# Fitting a minibinder to a bacterial AAA ATPase

An arginine stands on a helix of this target, a bacterial ATPase of the AAA family, with leucine and isoleucine side chains beside it. We follow a 93-residue minibinder through successive replacements against this surface. Both the structures and the binding changes come from computational modelling, and none is measured.

Target sequence: MVLTSNNYRDMSDALKRRCIHIYIEYPERDLELRIVTIKIPGITERLAGQVVDAVRRVRGVDLKKKPCISETIDWARALIALNVEDITPEVLVETLNMLCKYRSDAEAVKLRAQELLG

Starting binder: HHYYLRRFEAARSAEEQLQALVDGITRVVRRKDFSRANKQEIARILELFLQQNDAPQYREVRGAMRRTLAAIRNGDSDAKVDDLRVQVIASLV

Modelled complex:
């Protein structure tokens, strides 16, 4: 949100994401879990833990663009809306477009889905 | 001595101000350096943010800042300072 005078320069989406990335691009597990819990009141500890652990495993794949905390939060919300109770390799593959922006990244994770979660 | 306060003062947006705050808290937490001087710098940044930013989207983080200020003044603040880091990041995402 812009809080300065009308003379404030336009802020690109890339610049805004860069500010966020400085803080939280690859958070430690505890930090990411705490943020997810704040942003999604009522998420179960079980699902929150599975989401965070799955995303952290996806980040271990050699990807062009790794999912950040925003993708973790969005993915968790989607899984709740789908009434997912357990994150299986099939669930990951079916929802992979939320974690990976590039098709090549999605394919790389898809090939390893059983290894990452199995 | 006052690097993060000066970064905060030079910031051109509330988001940049919050970034300076998070960076300052993160350094204190990671180094376990909860000295009086470091906490006083954090407290000054919180006071300035509270004076300058009252838009509704900051209501929750401003509440956390006020509670953290009180904790710093009462001398039992280390956990509250760490929790503030989490609350500020949550407000940005």
């Amino acid at each position: 949100m812009v809080l300065t005078s009308n003379n404030y320069r336009d802020m690109s989406d890339a610049l805004k994401r860069r500010c966020i990335h400085i803080y939280i691009e690859y958070p430690e597990r505890d930090l990411e879990l705490r943020i997810v819990t704040i942003k999604i009141p009522g998420i179960t500890e079980r699902l929150a833990g599975q989401v965070v652990d799955a995303v952290r495993r996806v980040r271990g794949v050699d990807l062009k663009k790794k999912p950040c905390i925003s993708e973790t939060i969005d993915w968790a919300r989607a899984l709740i809306a789908l009434n997912v109770e357990d994150i299986t390799p099939e669930v990951l593959v079916e929802t992979l477009n939320m974690l990976c922006k590039y098709r090549s990244d999605a394919e790389a994770v898809k090939l390893r889905a059983q290894e990452l979660l199995g | 001595h006052h690097y993060y306060l000066r970064r905060f003062e030079a910031a051109r947006s509330a988001e940049e101000q919050l970034q300076a705050l998070v960076d300052g808290i993160t350094r204190v937490v990671r180094r376990k350096d909860f000295s009086r001087a470091n906490k006083q710098e954090i407290a000054r940044i919180l006071e300035l943010f509270l004076q300058q930013n009252d838009a509704p989207q900051y209501r929750e983080v401003r509440g956390a800042m006020r509670r953290t200020l009180a904790a710093i003044r009462n001398g039992d603040s280390d956990a509250k300072v760490d929790d503030l880091r989490v609350q500020v990041i949550a407000s940005l995402v």

Initially, the binder's helix 5 supplies most contacts, with Asp82 and Asp83 forming salt bridges to that arginine, the target's Arg34. Each variant is compared with the parent sequence, the best design so far.

## Helix 5 and the surrounding positions

We begin with Glu15Lys/Ala90His. Binder Glu15 has no persistent contact, while Ala90 rests against target Ile38 and hydrogen-bonds through its backbone to Lys39. For this pair, predicted binding is far lower. No reliable complex emerges. Histidine may be too bulky for alanine's place, although Lys15 could contribute.

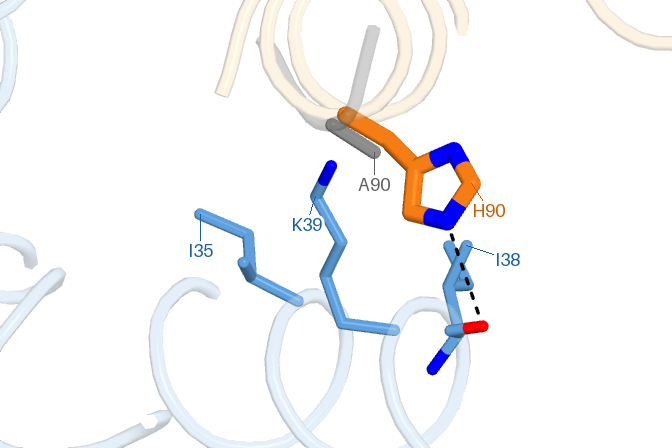
Ala90His near target Ile35, Ile38 and Lys39, with the old side chain gray, the new one orange and target residues blue. Only one of the repeated predictions is pictured each time, with dashes for its possible hydrogen bonds; the text counts only contacts that most of the models share.

Tyr58His/Ala90Glu changes the same alanine, along with a helix 4 tyrosine that makes no lasting contact. Following these replacements, the binder is expected to bind much more weakly. Its placement is again uncertain. A carboxylate beside target Ile38 would plausibly be unwelcome, but His58 cannot be excluded.

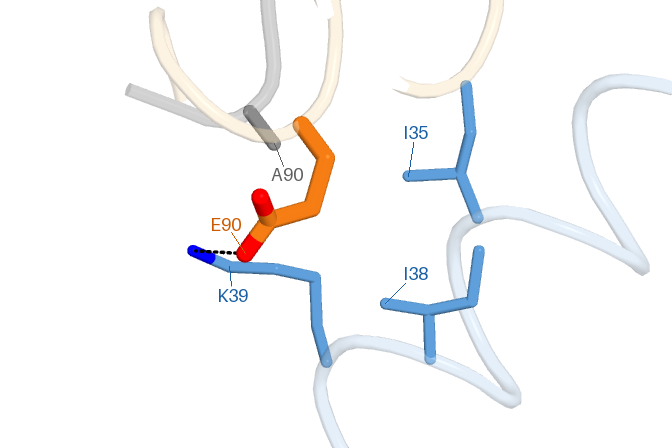
Ala90Glu beside target Ile35, Ile38 and Lys39.

Glu15Asp/Ala20Arg alters helix 2 positions that do not consistently reach the target. From what the model says, this likely has little effect on binding. The binder shifts and its Val93 leaves target Ile73, but neither new side chain engages, which may explain the tolerance. The parent stays.

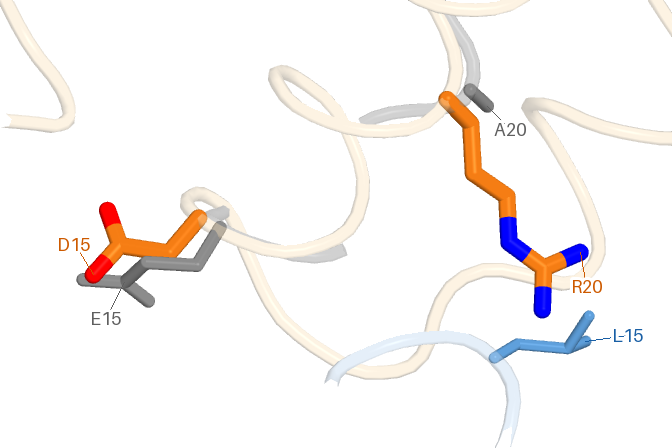
Glu15Asp/Ala20Arg with target Leu15, the old binder overlaid on the new pose.

Asp82Leu/Ile89Arg replaces a salt-bridge partner of target Arg34 and an isoleucine nestled among target Ile24, Leu31 and Ile35. Computationally, this binder compares very unfavorably with the parent. It finds no dependable placement. Losing an ion pair and pushing a charge into a hydrophobic patch could each be responsible.

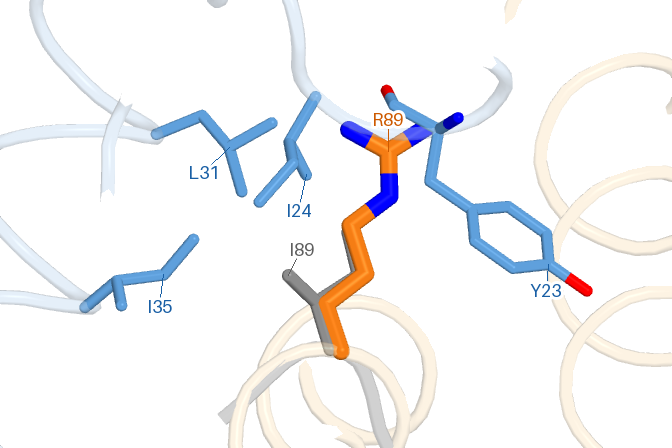
Ile89Arg near target Tyr23, Ile24, Leu31 and Ile35, the variant overlaid on the earlier pose.

## Helix 2 and its partners on helix 5

In Gln19Phe/Val86Ile, the original glutamine lies against target Tyr23, and the valine against target Leu31 and Arg34. The variant looks like a worse binder in the prediction. Ile86 keeps valine's partners, but Phe19 meets target Tyr8 and Ile20 in a shifted pose, and binder Ile89 loses Leu31. The added bulk may unseat the helices.

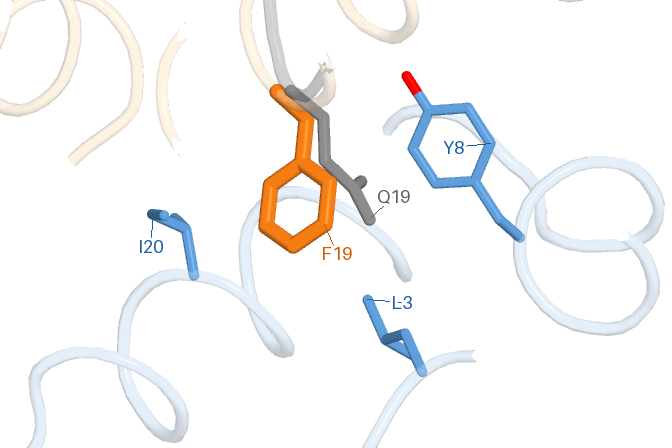
Gln19Phe with target Leu3, Tyr8 and Ile20, the old binder overlaid on the new pose.

Ile25Leu/Ser91Ala changes residues with no regular target partner. This variant is predicted to bind better, and it becomes the parent sequence. Neither new residue makes a persistent contact, yet the binder shifts: its Gln19 hydrogen-bonds to the backbone of target Tyr23, Val22 reaches Ile24, and Arg30 reaches Glu28. The effect may be indirect, through helix packing or alanine's preference for helices.

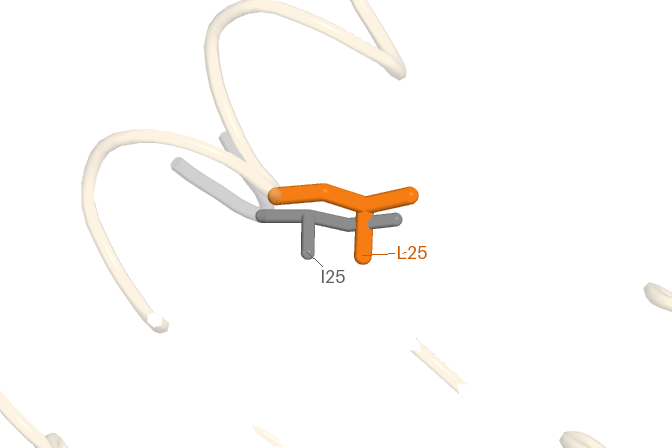
Ile25Leu, with the old binder overlaid on the new pose and no target residue near enough to draw.

Arg30Glu reverses the charge of a residue that now forms a salt bridge with target Glu28. For this replacement, computed binding is higher, so it is carried forward. Despite the nearby like charge, Glu30 hydrogen-bonds to the backbone of Glu28 and lies against both Glu28 and Leu31. Binder Glu15 also gains a hydrogen bond to the backbone of target His21. A well-placed backbone bond can apparently outweigh a salt bridge, which is often worth little when exposed to water.

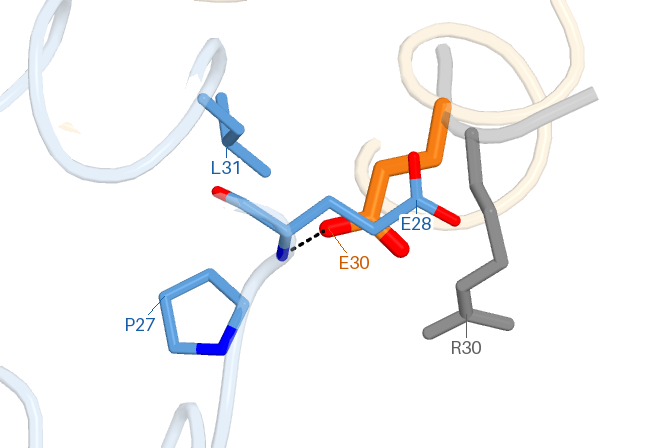
Arg30Glu beside target Pro27, Glu28 and Leu31.

Asp23Asn/Asp82Ser removes a carboxylate that grazes target Tyr23 and another that pairs with target Arg34. Following these replacements, the binder is predicted to bind far more weakly. It adopts a different pose, with Asn23 brushing target Tyr8 and Ser82 disengaged. The lost charges may have helped orient it, though their roles cannot be separated here.

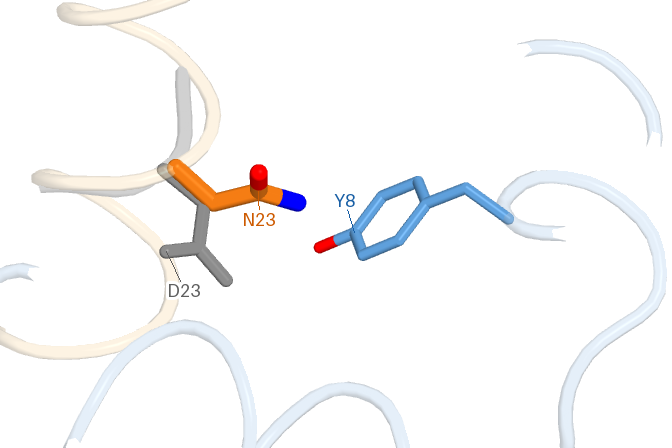
Asp23Asn near target Tyr8, the old binder overlaid on the new pose.

Thr26Val/Arg85Met changes a threonine touching target Leu31 and an arginine that has by now lost its initial salt bridge to target Glu28. From what the model says, the pair likely enhances binding, and both replacements join the parent. Val26 reaches Ile24 as well as Leu31, while Met85 has no lasting contact. Helix 4 also engages, with binder Gln57, Tyr58 and Glu60 meeting target Arg18, Leu15 and Met11, respectively. Either replacement might help by making the surface less polar.

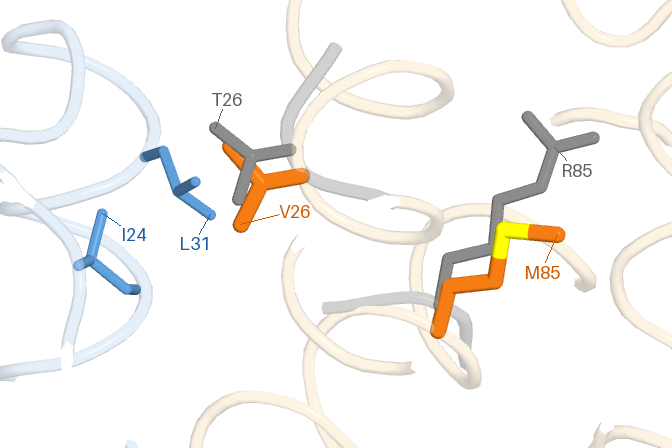
Thr26Val/Arg85Met with target Ile24 and Leu31.

## The end of helix 5

Ala91Arg replaces an alanine that now touches target Met11 and shares a backbone-to-backbone hydrogen bond with Ser12. Computationally, this binder is comparable to the parent, which is retained. Arg91 loses Met11 but keeps the hydrogen bond, which needs no particular side chain and may explain the tolerance.

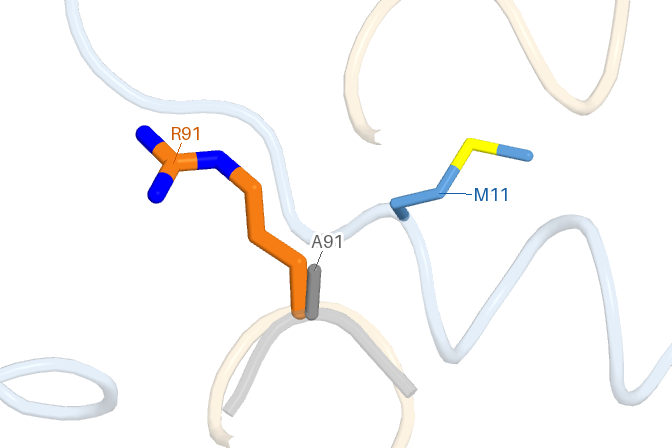
Ala91Arg beside target Met11.

Ala90Leu/Ala91Leu enlarges both alanines, the first facing target Ile38 and Lys39, the second Met11 and Ser12. The modelled variant looks like a much worse binder. Leu90 adds contact with Ile35, but Leu91 loses its partners, and binder Val22, Gln57 and Glu60 lose contacts too. Bulk here may wedge the surfaces apart.

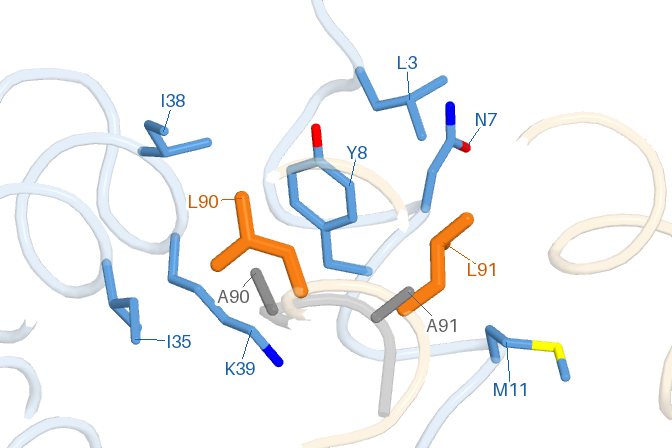
Ala90Leu/Ala91Leu among target residues including Met11, Ile35, Ile38 and Lys39.

Ala90Arg changes only the alanine against target Ile38. This variant probably binds far worse, according to the model, which cannot place it reliably. Here position 90 alone is responsible. Since histidine, glutamate and leucine also appear in poorly predicted variants, limited room is the simplest shared explanation.

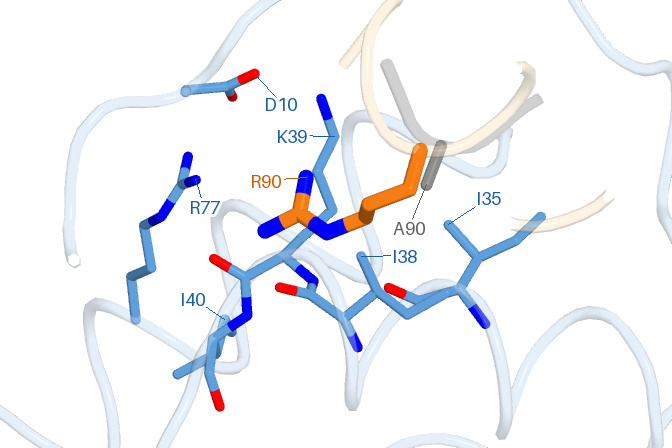
Ala90Arg near target Ile35, Ile38, Lys39 and Arg77, the variant overlaid on the earlier pose.

## Polar contacts around Arg34 and His21

Asp82Ser/Gln87Glu revisits the aspartate paired with target Arg34, together with a glutamine skimming target Ile38. For this pair, predicted binding is steady, and the parent is unchanged. Ser82 hydrogen-bonds to Arg34, and Glu87 still only skims Ile38. Serine can evidently serve in this setting, so the earlier Asp23Asn/Asp82Ser result may reflect Asn23 or the different parent.

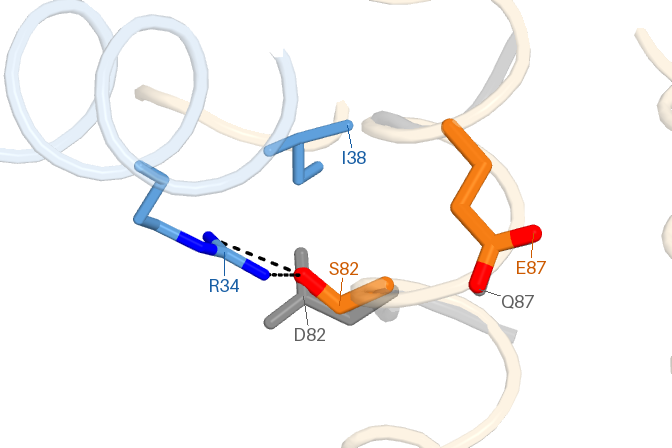
Asp82Ser/Gln87Glu with target Arg34 and Ile38.

Glu15Lys/Asp82Tyr changes that aspartate and a glutamate that now touches target Ile20 and hydrogen-bonds to the backbone of His21. Following these replacements, the binder is expected to bind more weakly. The pose shifts, Lys15 only brushes target His21, Ile22 and Tyr23, Tyr82 hardly reaches Arg34, and helix 4 loses contacts. Lysine cannot accept a hydrogen bond as glutamate does, but either replacement could account for the decline.

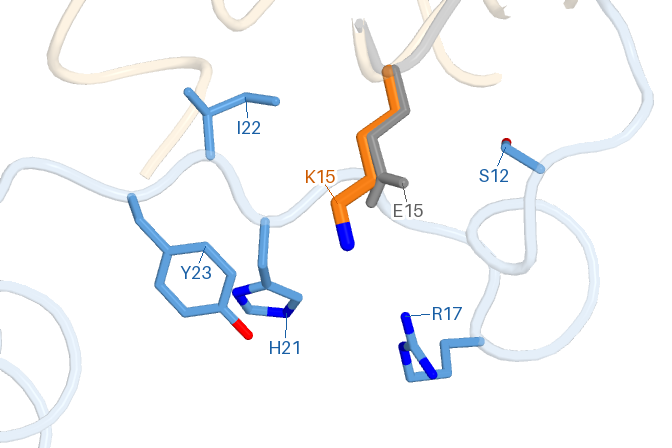
Glu15Lys near target His21, Ile22 and Tyr23, the old binder overlaid on the new pose.

## The hydrophobic surface around Ile22 and Ile24

Val26Thr restores threonine where valine touches target Ile24 and Leu31. From what the model says, this likely leaves binding about the same, so valine stays. Thr26 keeps only Leu31. The Ile24 contact therefore seems dispensable, suggesting that Arg85Met supplies much of the earlier gain from Thr26Val/Arg85Met.

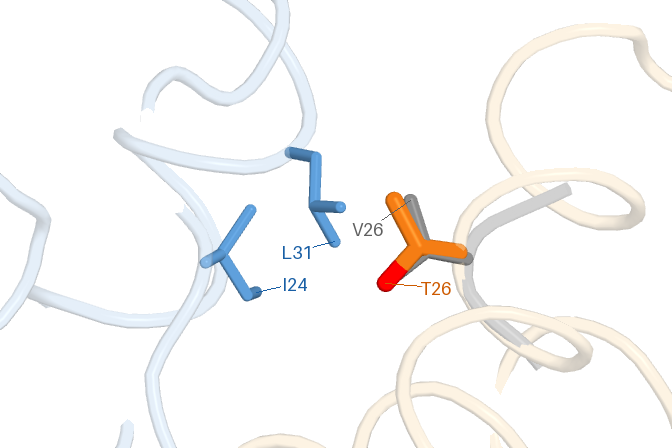
Val26Thr beside target Ile24 and Leu31.

Leu92Met replaces a leucine in light contact with target Ser12, Leu15 and Ile22. Computationally, the variant binds comparably to the parent and is not kept. Met92 settles against Ile20 and Ile22, while binder Glu15 and Leu18 lose their respective packing against those residues. This looks like an even exchange.

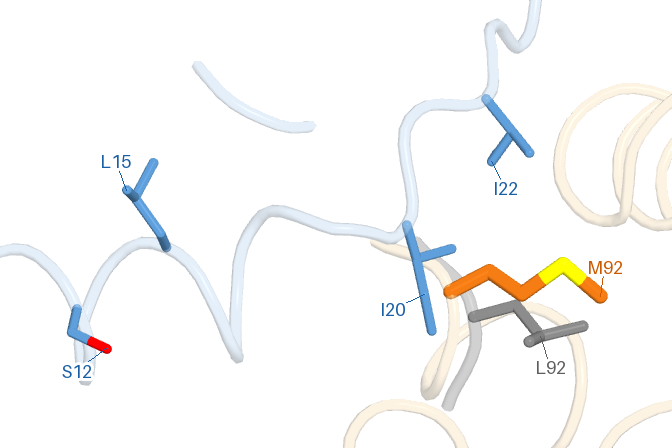
Leu92Met among target Ser12, Leu15, Ile20 and Ile22.

Ile89Phe/Val93Glu changes an isoleucine touching target Ile35 and the terminal valine, which contacts target Ile22, Ile24 and Ile69 and hydrogen-bonds through its backbone to Lys16. In the prediction, this looks like a much worse binder. Phe89 reaches Ile24, Leu31 and Ile35, but Glu93 keeps only Ile69, and the shifted binder loses Glu15's bond to His21. Charge among the isoleucines is a plausible cause, as is crowding by phenylalanine.

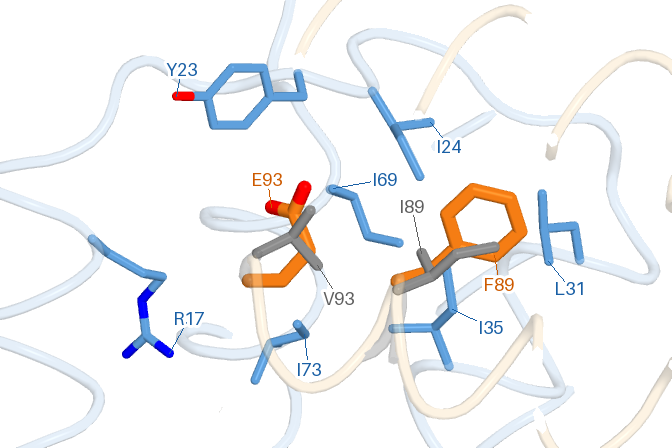
Ile89Phe/Val93Glu near target Ile24, Leu31, Ile35 and Ile69, the old binder overlaid on the new pose.

## What this target asks of a binder

The best design carries Ile25Leu/Thr26Val/Arg30Glu/Arg85Met/Ser91Ala. It has a confidently modelled interface and is predicted to bind far better than the starting design.

Final binder: HHYYLRRFEAARSAEEQLQALVDGLVRVVERKDFSRANKQEIARILELFLQQNDAPQYREVRGAMRRTLAAIRNGDSDAKVDDLMVQVIAALV

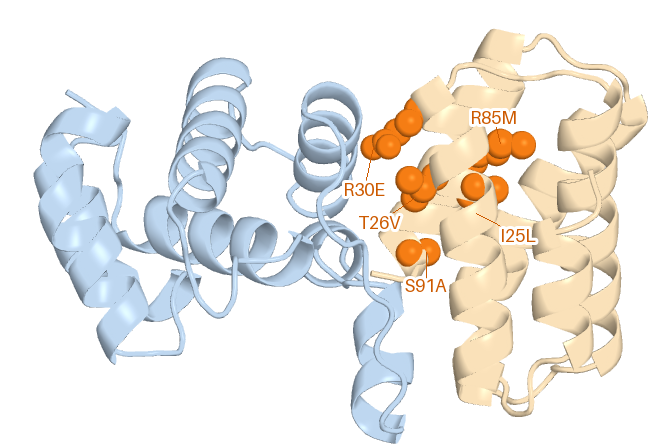
The final complex, with the target pale blue, the binder pale orange and side chains that differ from the start as orange spheres.

The predictions favor compact hydrophobic side chains along helix 5 and its tail: Val86 against target Leu31 and Arg34, Ile89 against Ile35, Ala90 against Ile38, and Val93 among Ile22, Ile24 and Ile69. Binder Leu18, Val22 and Val26 extend this surface, while helix 4 covers target Met11, Leu15 and Arg18.

Around that core, they favor hydrogen bonds from binder Glu15, Gln19 and Glu30 to the target's backbone, and polar partners for Arg34 at binder positions 82 and 83. Methionine appears preferable to arginine at 85, and binder positions 26, 91 and 92 allow some variation.

Above all, the predictions argue against enlarging Ala90. With less certainty, because the replacements come in pairs, they also discourage charge or bulk at 89 and 93, lysine at 15, and aromatic rings at 19 and 82.